The target was a DUF3889 domain-containing protein from Bacillales, and the sequence used may be just one domain of it: MKKTTNLKKEVFRILVILIICFAYSYQKPMFTTEKATGYAGLCLENPPKRLGIKAVHLNWQDIKPEKFSIVTKSGFFNQITNQREFSVTLKTKNGEELTVRMDAYNGRCLEVTGPLK

The site of interest lay mostly along helices and their neighbouring loops, a surface mixing charged, polar and hydrophobic residues.

The binder was a nanobody of 126 residues, which began as: QVQLQESGGGLVQAGGSLRLSCAASGRITLKFYSGWYRQAPGKEREFVATIFGADFTFYADSVKGRFTISRDNAKNTVYLQMNSLKPEDTAVYYCAAADDDGGEDEGFSFYGDDYWGQGTQVTVSS

Co-folded model of the target and the binder:
């Protein structure tokens, strides 16, 4: 009786800890729109090699963010933990649009779309 | 142990100027992202200024035209020049910077949250 009760208490504590960790992960704050714009620009100028794209030199004074969107990352575990991406569309002075997809929490550059040289 | 060290705070009369400095060491780099935030007693921390890359800067509306953020990559130091100070600018000012993840294959990316300094008090008397 007492041994079984202790096991139930330990299982309950483990479940509570998992719920707290899940709730924390689910509510993790995203970075601001100003930060998202800056990170998108840095990704365009210093793209990860895994993306296989050429770096784009930007005149920072001539670009403006046009659109921000937030989407949940694909995959079952990402969906249940509410892991999100920013999608930032920047418009150049010449009217060209580039879209950068990045992790919403650390700014890791995931994908770049649009007219690239 | 201490990777961001703020300095330059103090007591100043309204209309005066201060220059804050934030020196980074270890894995912390200021060349991609760094910035200043502030927190007055009983209030939430608020954005003041950030700098991305060479010269991509943002400022809070309350400080535009009075504050200037700059960076010296050789010294791994970011500065906040604060002019025309007002009593409303009284707060603890915090430096923020990103961890250098180091991977050339990854380009620009960060793995964790930003690093924060301990803060420096700025007090502006009327």

Every structure and every verdict on binding here came from computation, and none from experiment. Residues are numbered sequentially along each chain, without an antibody numbering scheme. Each mutant was made from the best design so far, which I will call the template. The starting nanobody could not be placed reliably on the target, so at first there were no contacts to inspect.

We began in the binder's CDR3, with methionine in place of Glu106, glutamate in place of Gly107 and valine in place of Phe108. Compared with the template, these mutations produced looser predicted binding. The mutant had no dependable pose either, so contacts could not explain the result.

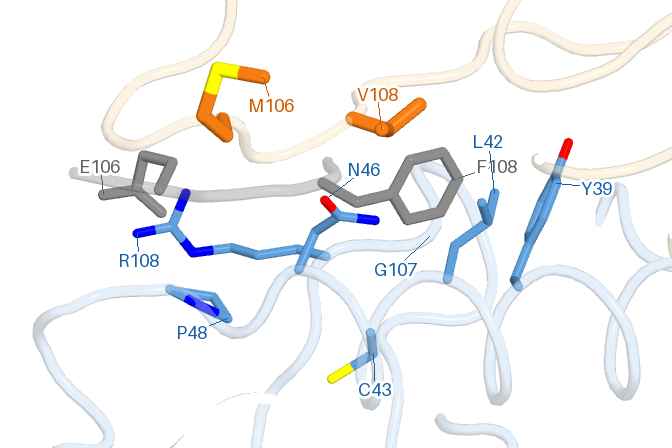
Valine in place of binder Phe108 and methionine in place of Glu106, with old side chains gray, new ones orange, and target residues including Tyr39, Leu42 and Asn46 blue. In every panel, a dashed line is a polar contact in that particular model; only those that persist from model to model count as bonds in the text.

The next mutant, also in CDR3, had tyrosine in place of both Phe108 and Asp114, neither of which had a known partner. The pair was expected to lower affinity for the target. The binder's placement remained uncertain, and the effects of the two mutations could not be separated.

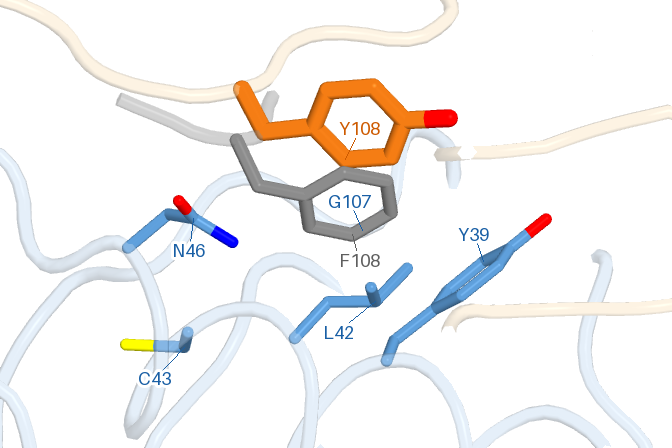
Tyrosine in place of binder Phe108, with target Tyr39, Leu42 and Asn46.

Then came CDR2, with glutamine in place of Phe52, glutamate in place of Asp55 and arginine in place of Phe58. Were the binder to take these on, the prediction ran, the result would be a loss of binding. Trading aromatic rings for polar groups may have removed useful packing surface, though no reliable structure showed it.

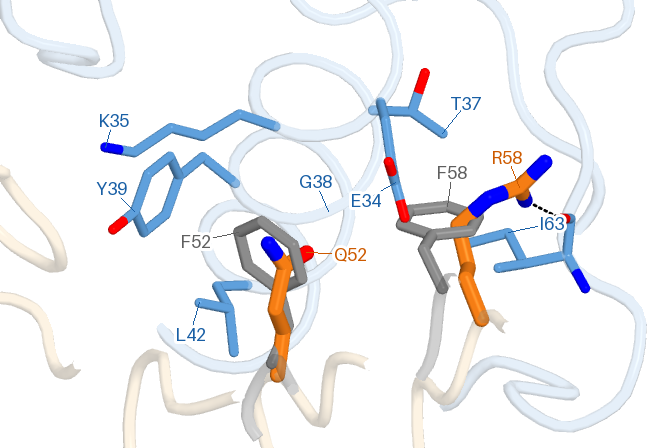
Glutamine in place of binder Phe52 and arginine in place of Phe58, with target Thr37, Gly38 and Leu42.

Another mutant carried glutamate in place of Phe52 in CDR2, with aspartate in place of Glu104 and valine in place of Phe108 in CDR3. Its computed affinity decreased relative to the template. Again there was no trustworthy pose to interpret, and the starting sequence stayed.

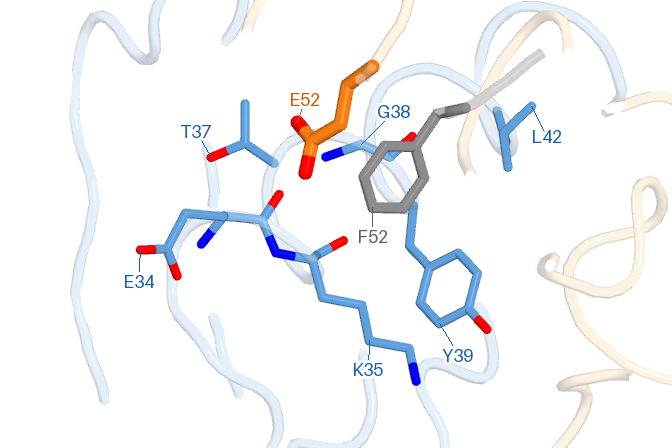
Glutamate in place of binder Phe52, with target Glu34, Gly38 and Leu42.

Next we had tyrosine in place of Phe32 in CDR1 and tyrosine in place of Gly102 in CDR3. In the model, this appeared to improve binding to the target, and the mutant became the template. A credible pose emerged, with binder Tyr102 resting against target Asn46 and binder Tyr32 just grazing target Leu42. A ring where glycine had been could have added surface and steadied the loop, but neither mutation was tested alone.

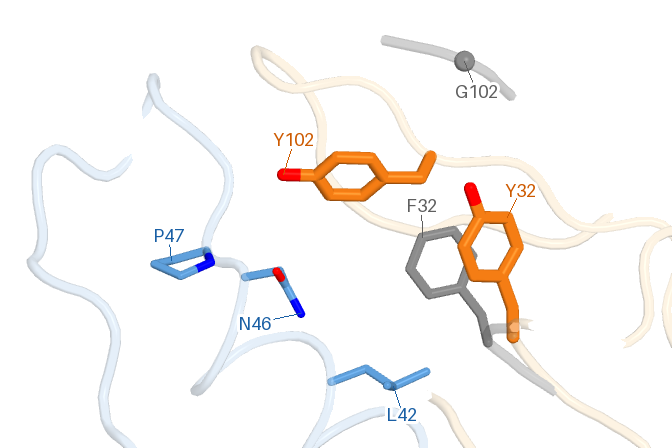
Tyrosines in place of binder Phe32 and Gly102, with target Leu42, Asn46 and Pro47.

On that template came threonine in place of Phe52, glutamine in place of Glu104 and tyrosine in place of Phe110. Binder Phe52 had lain against target Glu34, Lys35, Gly38, Tyr39 and Leu42, along a helix. In CDR3, Glu104 had formed a salt bridge and a backbone hydrogen bond with target Lys49, while Phe110 had nestled among target Met30, Phe31, Tyr39 and the loop from Tyr105 to Gly107. Against the template, the mutations produced far looser predicted binding, and the pose became unreliable. Lost packing, lost charge or a poorly accommodated hydroxyl could each have contributed.

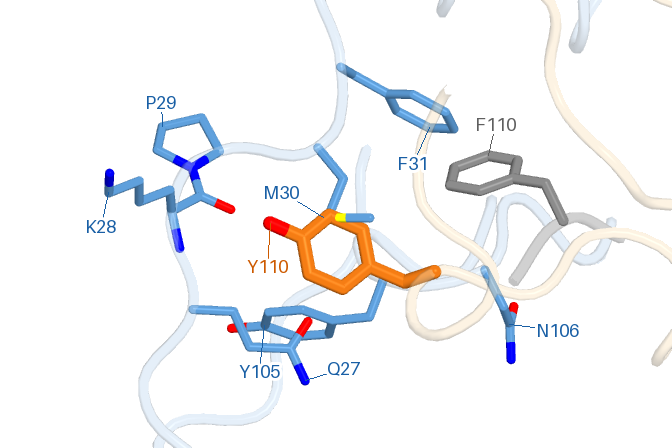
Tyrosine in place of binder Phe110, laid onto the earlier pose, with target Met30, Phe31, Tyr105 and Asn106.

The following mutant put tryptophan in place of Glu104, the partner of target Lys49, and valine in place of binder Gly107, which had only brushed target Pro48. This was expected to lower affinity sharply, and no clear pose survived. Tryptophan could not form the salt bridge, and branched valine may have strained CDR3 where it needed glycine's flexibility.

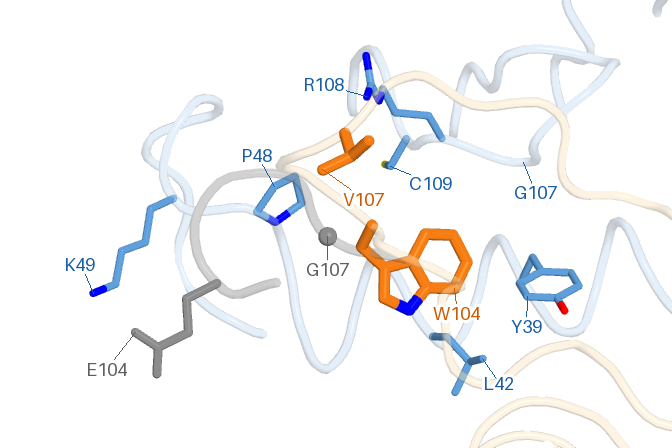
Tryptophan in place of binder Glu104 and valine in place of Gly107, laid onto the earlier pose, with target Pro48, Lys49 and Arg108.

Tyrosine in place of Phe108 then returned on its own, at a position now packed against target Leu42 and Asn46. Were the binder to adopt it, the predicted result would be an improvement in binding, and so it entered the template. The ring kept both partners. Elsewhere, binder Tyr33 gained packing against target Tyr39, binder Tyr102 a hydrogen bond to target Asn46, and binder Asp105 a backbone hydrogen bond to target Arg50. Tyrosine plausibly suited a spot between a hydrophobic leucine and a polar asparagine. Its earlier showing had come with a second mutation and a different template.

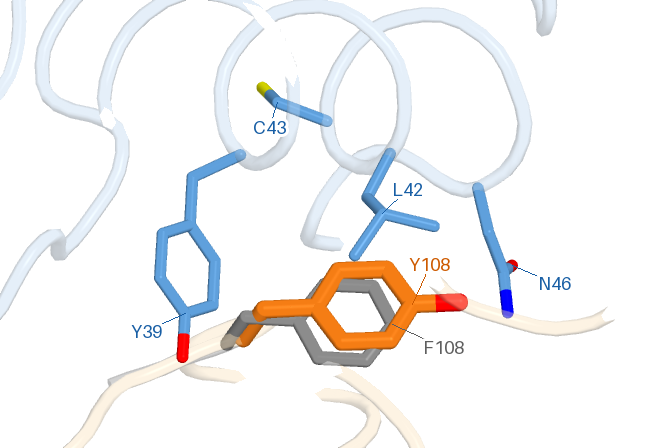
Tyrosine in place of binder Phe108, with target Tyr39, Leu42, Cys43 and Asn46.

Next was aspartate in place of binder Gly107, still in faint contact with target Pro48. Modelled affinity decreased greatly relative to the template, and the binder could no longer be placed with confidence. Since so little direct contact was at stake, the likely cause was that the loop needed glycine's small size or backbone freedom, which would fit the valine mutant too.

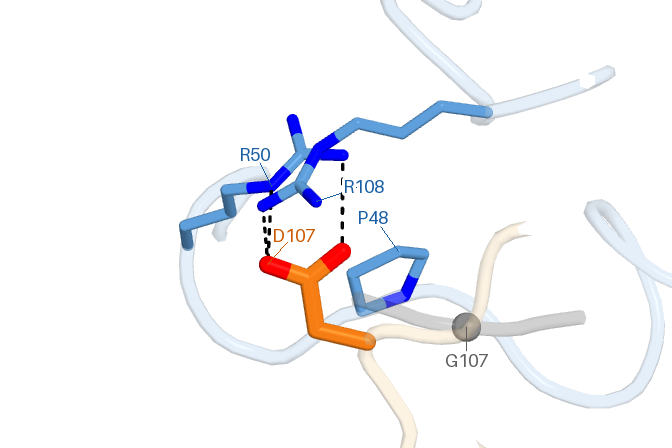
Aspartate in place of binder Gly107, with target Pro48, Arg50 and Arg108.

One mutant combined asparagine in place of Phe56 in CDR2 with tyrosine in place of Ser109 and proline in place of Gly112 in CDR3. Phe56 had leaned on target Trp60, Ser109 had skimmed target Asn106, and Gly112 had lacked a lasting partner. The set appeared to improve predicted binding and was carried forward. Asn56 stayed against Trp60 and added a hydrogen bond to target Glu45, whereas Tyr109 and Pro112 only grazed target Asn106 and Met30, respectively. Binder Tyr32 and Tyr33 gained packing on the helix, and Phe52 picked up target Gly41 while leaving Lys35 and Tyr39. The new hydrogen bond or a proline-stiffened loop might have helped, but the credit could not be divided.

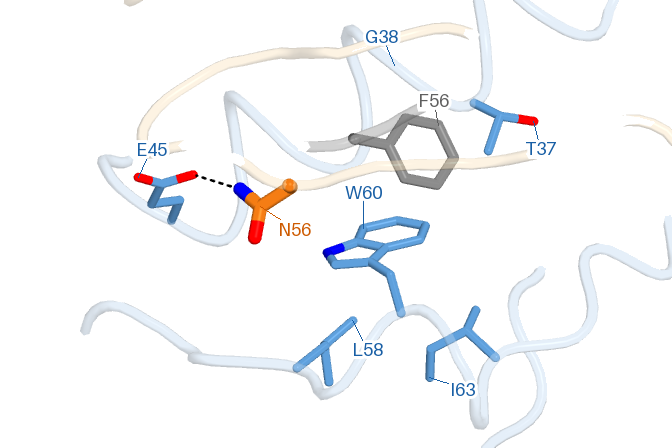
Asparagine in place of binder Phe56, with target Glu45, Leu58 and Trp60.

We then came to methionine in place of Phe52 and tyrosine in place of Asp100. Phe52 had covered target Gly38, Gly41, Leu42 and Trp60, and Asp100, in CDR3, had touched and hydrogen-bonded to target Tyr39. Compared with the template, the pair produced much looser computed binding. The pose shifted, Met52 reached only target Glu34 and Gly38, and Tyr100 found no stable contact. Binder Ala54 and Phe58 also lost their holds on target Glu45 and Pro65. Glycines leave a flat patch on a helix, which probably suited a ring better than a flexible chain, although the lost aspartate may have mattered as well.

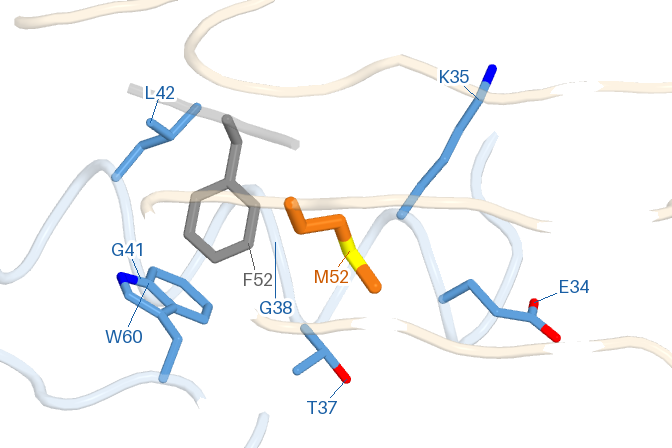
Methionine in place of binder Phe52, with target Gly38, Gly41, Leu42 and Trp60.

The next mutant had asparagine in place of Ala54 in CDR2, with glycine in place of Tyr102 and phenylalanine in place of Glu106 in CDR3. Ala54 and Glu106 had made backbone hydrogen bonds to target Glu45 and Arg50, respectively, and Tyr102 had packed against and bonded to target Asn46. The mutations were expected to lower affinity severely, and they left no convincing pose. Removing the tyrosine ring was one plausible cause among the three.

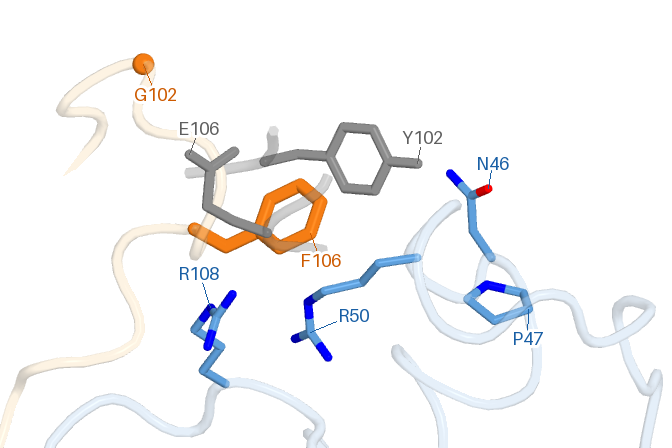
Phenylalanine in place of binder Glu106 and glycine in place of Tyr102, laid onto the earlier pose, with target Asn46, Pro47 and Arg50.

Aspartate in place of Glu104 shortened the binder side chain paired with target Lys49. Were the binder to take it on, the modelled result would be essentially no change in binding, so the template kept its glutamate. Asp104 preserved the salt bridge, the packing and the backbone hydrogen bond, suggesting that a flexible lysine could meet an acid of either length.

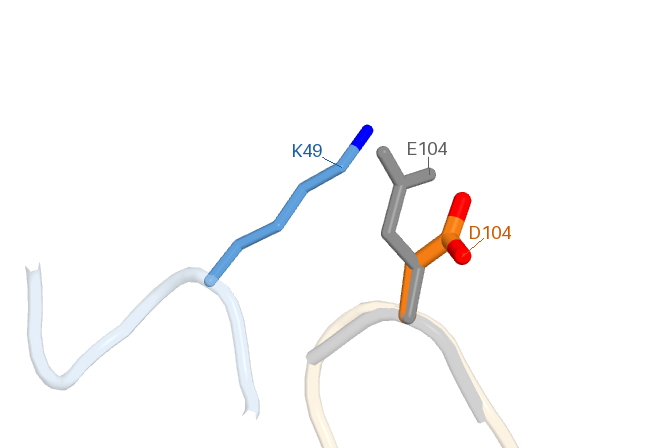
Aspartate in place of binder Glu104, with target Lys49.

Then came tryptophan in place of Phe110, which had sat among target Phe31, Lys35, Tyr39, Tyr105, Asn106 and Gly107, bonded backbone to backbone with Asn106. Predicted affinity decreased relative to the template. Trp110 nevertheless kept those contacts and added a hydrogen bond to the backbone of target Tyr105. Binder Tyr109 gained packing against target Arg108, while binder Tyr32 lost its packing against target Leu42. The larger ring may have nudged the binder out of its best fit, though the contacts did not clearly explain the loss.

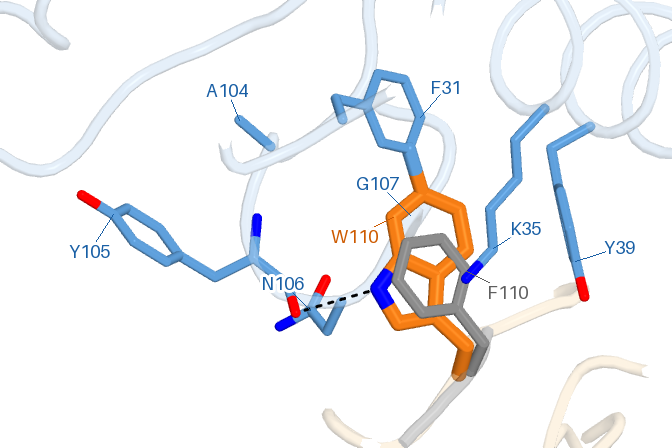
Tryptophan in place of binder Phe110, with target Phe31, Tyr39, Tyr105 and Asn106.

Another mutant brought proline in place of Asn56, histidine in place of Phe58 and histidine in place of Phe110. Asn56 had engaged target Glu45 and Trp60, Phe58 had rested on target Thr37 and Pro65, and Phe110 had filled the pocket just described. In the prediction, these appeared to impair binding badly, leaving the pose undetermined. Proline could not donate asparagine's hydrogen bond, and histidine was perhaps too polar to stand in for either phenylalanine.

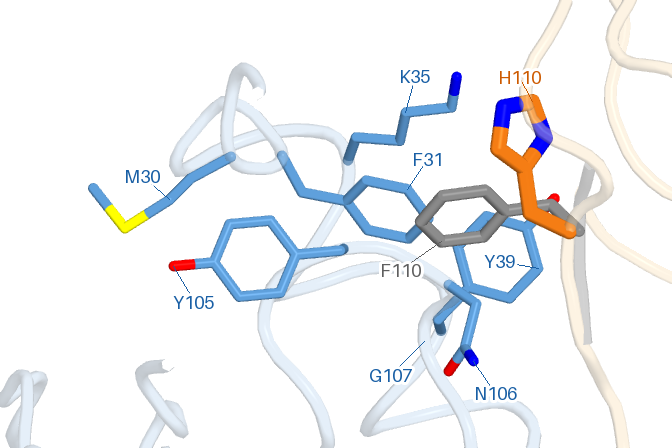
Histidine in place of binder Phe110, with target Phe31, Lys35, Tyr39 and Tyr105.

Next were lysine in place of Ala54, methionine in place of Phe58 and glycine in place of Ala98. Ala54 had bonded through its backbone to target Glu45, Phe58 had met target Thr37 and Pro65, and Ala98, in CDR3, had lightly touched target Lys35 and Tyr39. Set against the template, they produced far looser modelled binding. Lys54 kept the backbone bond and packed against Glu45, Met58 exchanged Pro65 for target Trp60, and Gly98 brushed only Lys35. Binder Tyr32 and Tyr108 lost packing against target Leu42 and Tyr39, respectively, hinting at a wider loosening that no single mutation could be blamed for.

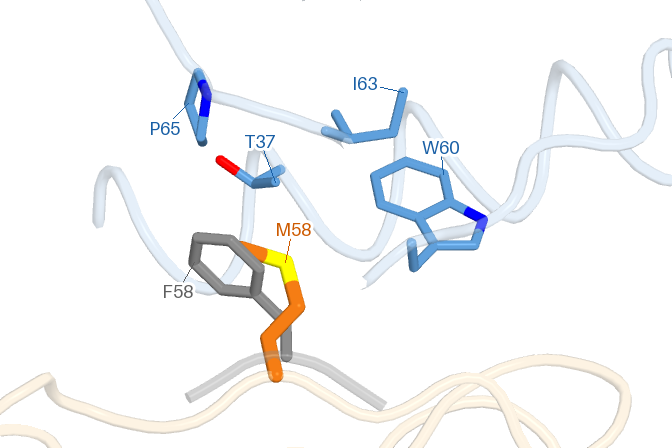
Methionine in place of binder Phe58, with target Thr37, Trp60 and Pro65.

Glutamate in place of Asp100 lengthened the binder acid that had hydrogen-bonded to target Tyr39. This was expected to lower affinity for the target. Glu100 held no consistent contact, and binder Tyr32 again slipped from target Leu42, although binder Tyr109 gained target Arg108. With the charge unchanged, the extra methylene probably put the carboxylate out of position.

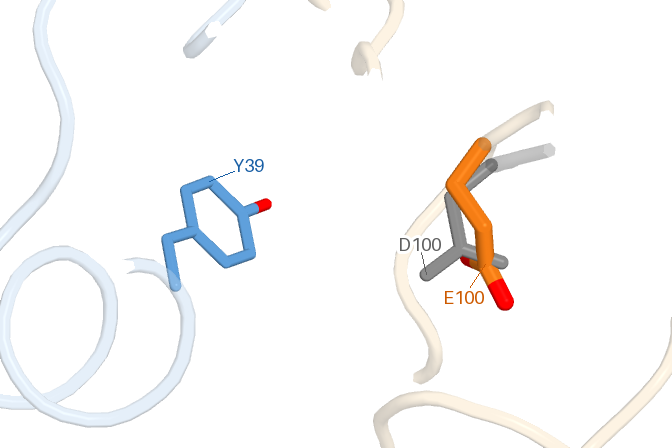
Glutamate in place of binder Asp100, with target Tyr39.

The best design overall therefore carried tyrosine in place of Phe32, Gly102, Phe108 and Ser109, asparagine in place of Phe56 and proline in place of Gly112. It was predicted to bind far better than the start, with a confidently modelled interface, and its sequence was: QVQLQESGGGLVQAGGSLRLSCAASGRITLKYYSGWYRQAPGKEREFVATIFGADNTFYADSVKGRFTISRDNAKNTVYLQMNSLKPEDTAVYYCAAADDDYGEDEGYYFYPDDYWGQGTQVTVSS

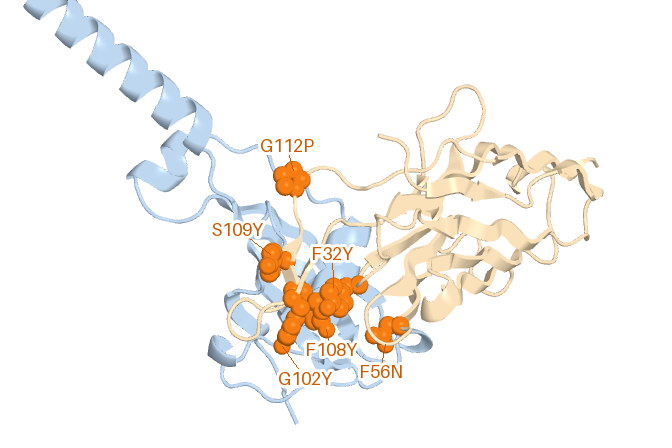
The whole final complex, with the target pale blue, the binder pale orange and the side chains that differ from the start as orange spheres.

So what did this target want from a binder? The predictions favored aromatic cover for its helical face, with binder Phe52 over target Gly38, Gly41 and Leu42, binder Tyr32, Tyr33 and Tyr108 around target Tyr39 and Leu42, and binder Phe58 on target Thr37 and Pro65. At binder position 110, beside target Phe31 and Tyr105, they preferred phenylalanine to the larger tryptophan.

Around that core they favored well-placed polar groups: binder Tyr102 and Tyr108 hydrogen-bonding to target Asn46, binder Asn56 to target Glu45, the short binder Asp100 to target Tyr39, and either acid at binder position 104 facing target Lys49. Binder Asp114 also formed a salt bridge with target Lys35, and framework Tyr37 and Phe47 met target Glu34, though none of these was tested individually.

The clearest things to avoid were aspartate in place of binder Gly107, a longer acid at 100 and a bulkier ring at 110. Every mutant that gave up Phe52 or Phe58 was also predicted to bind less well, although those mutations always came with others.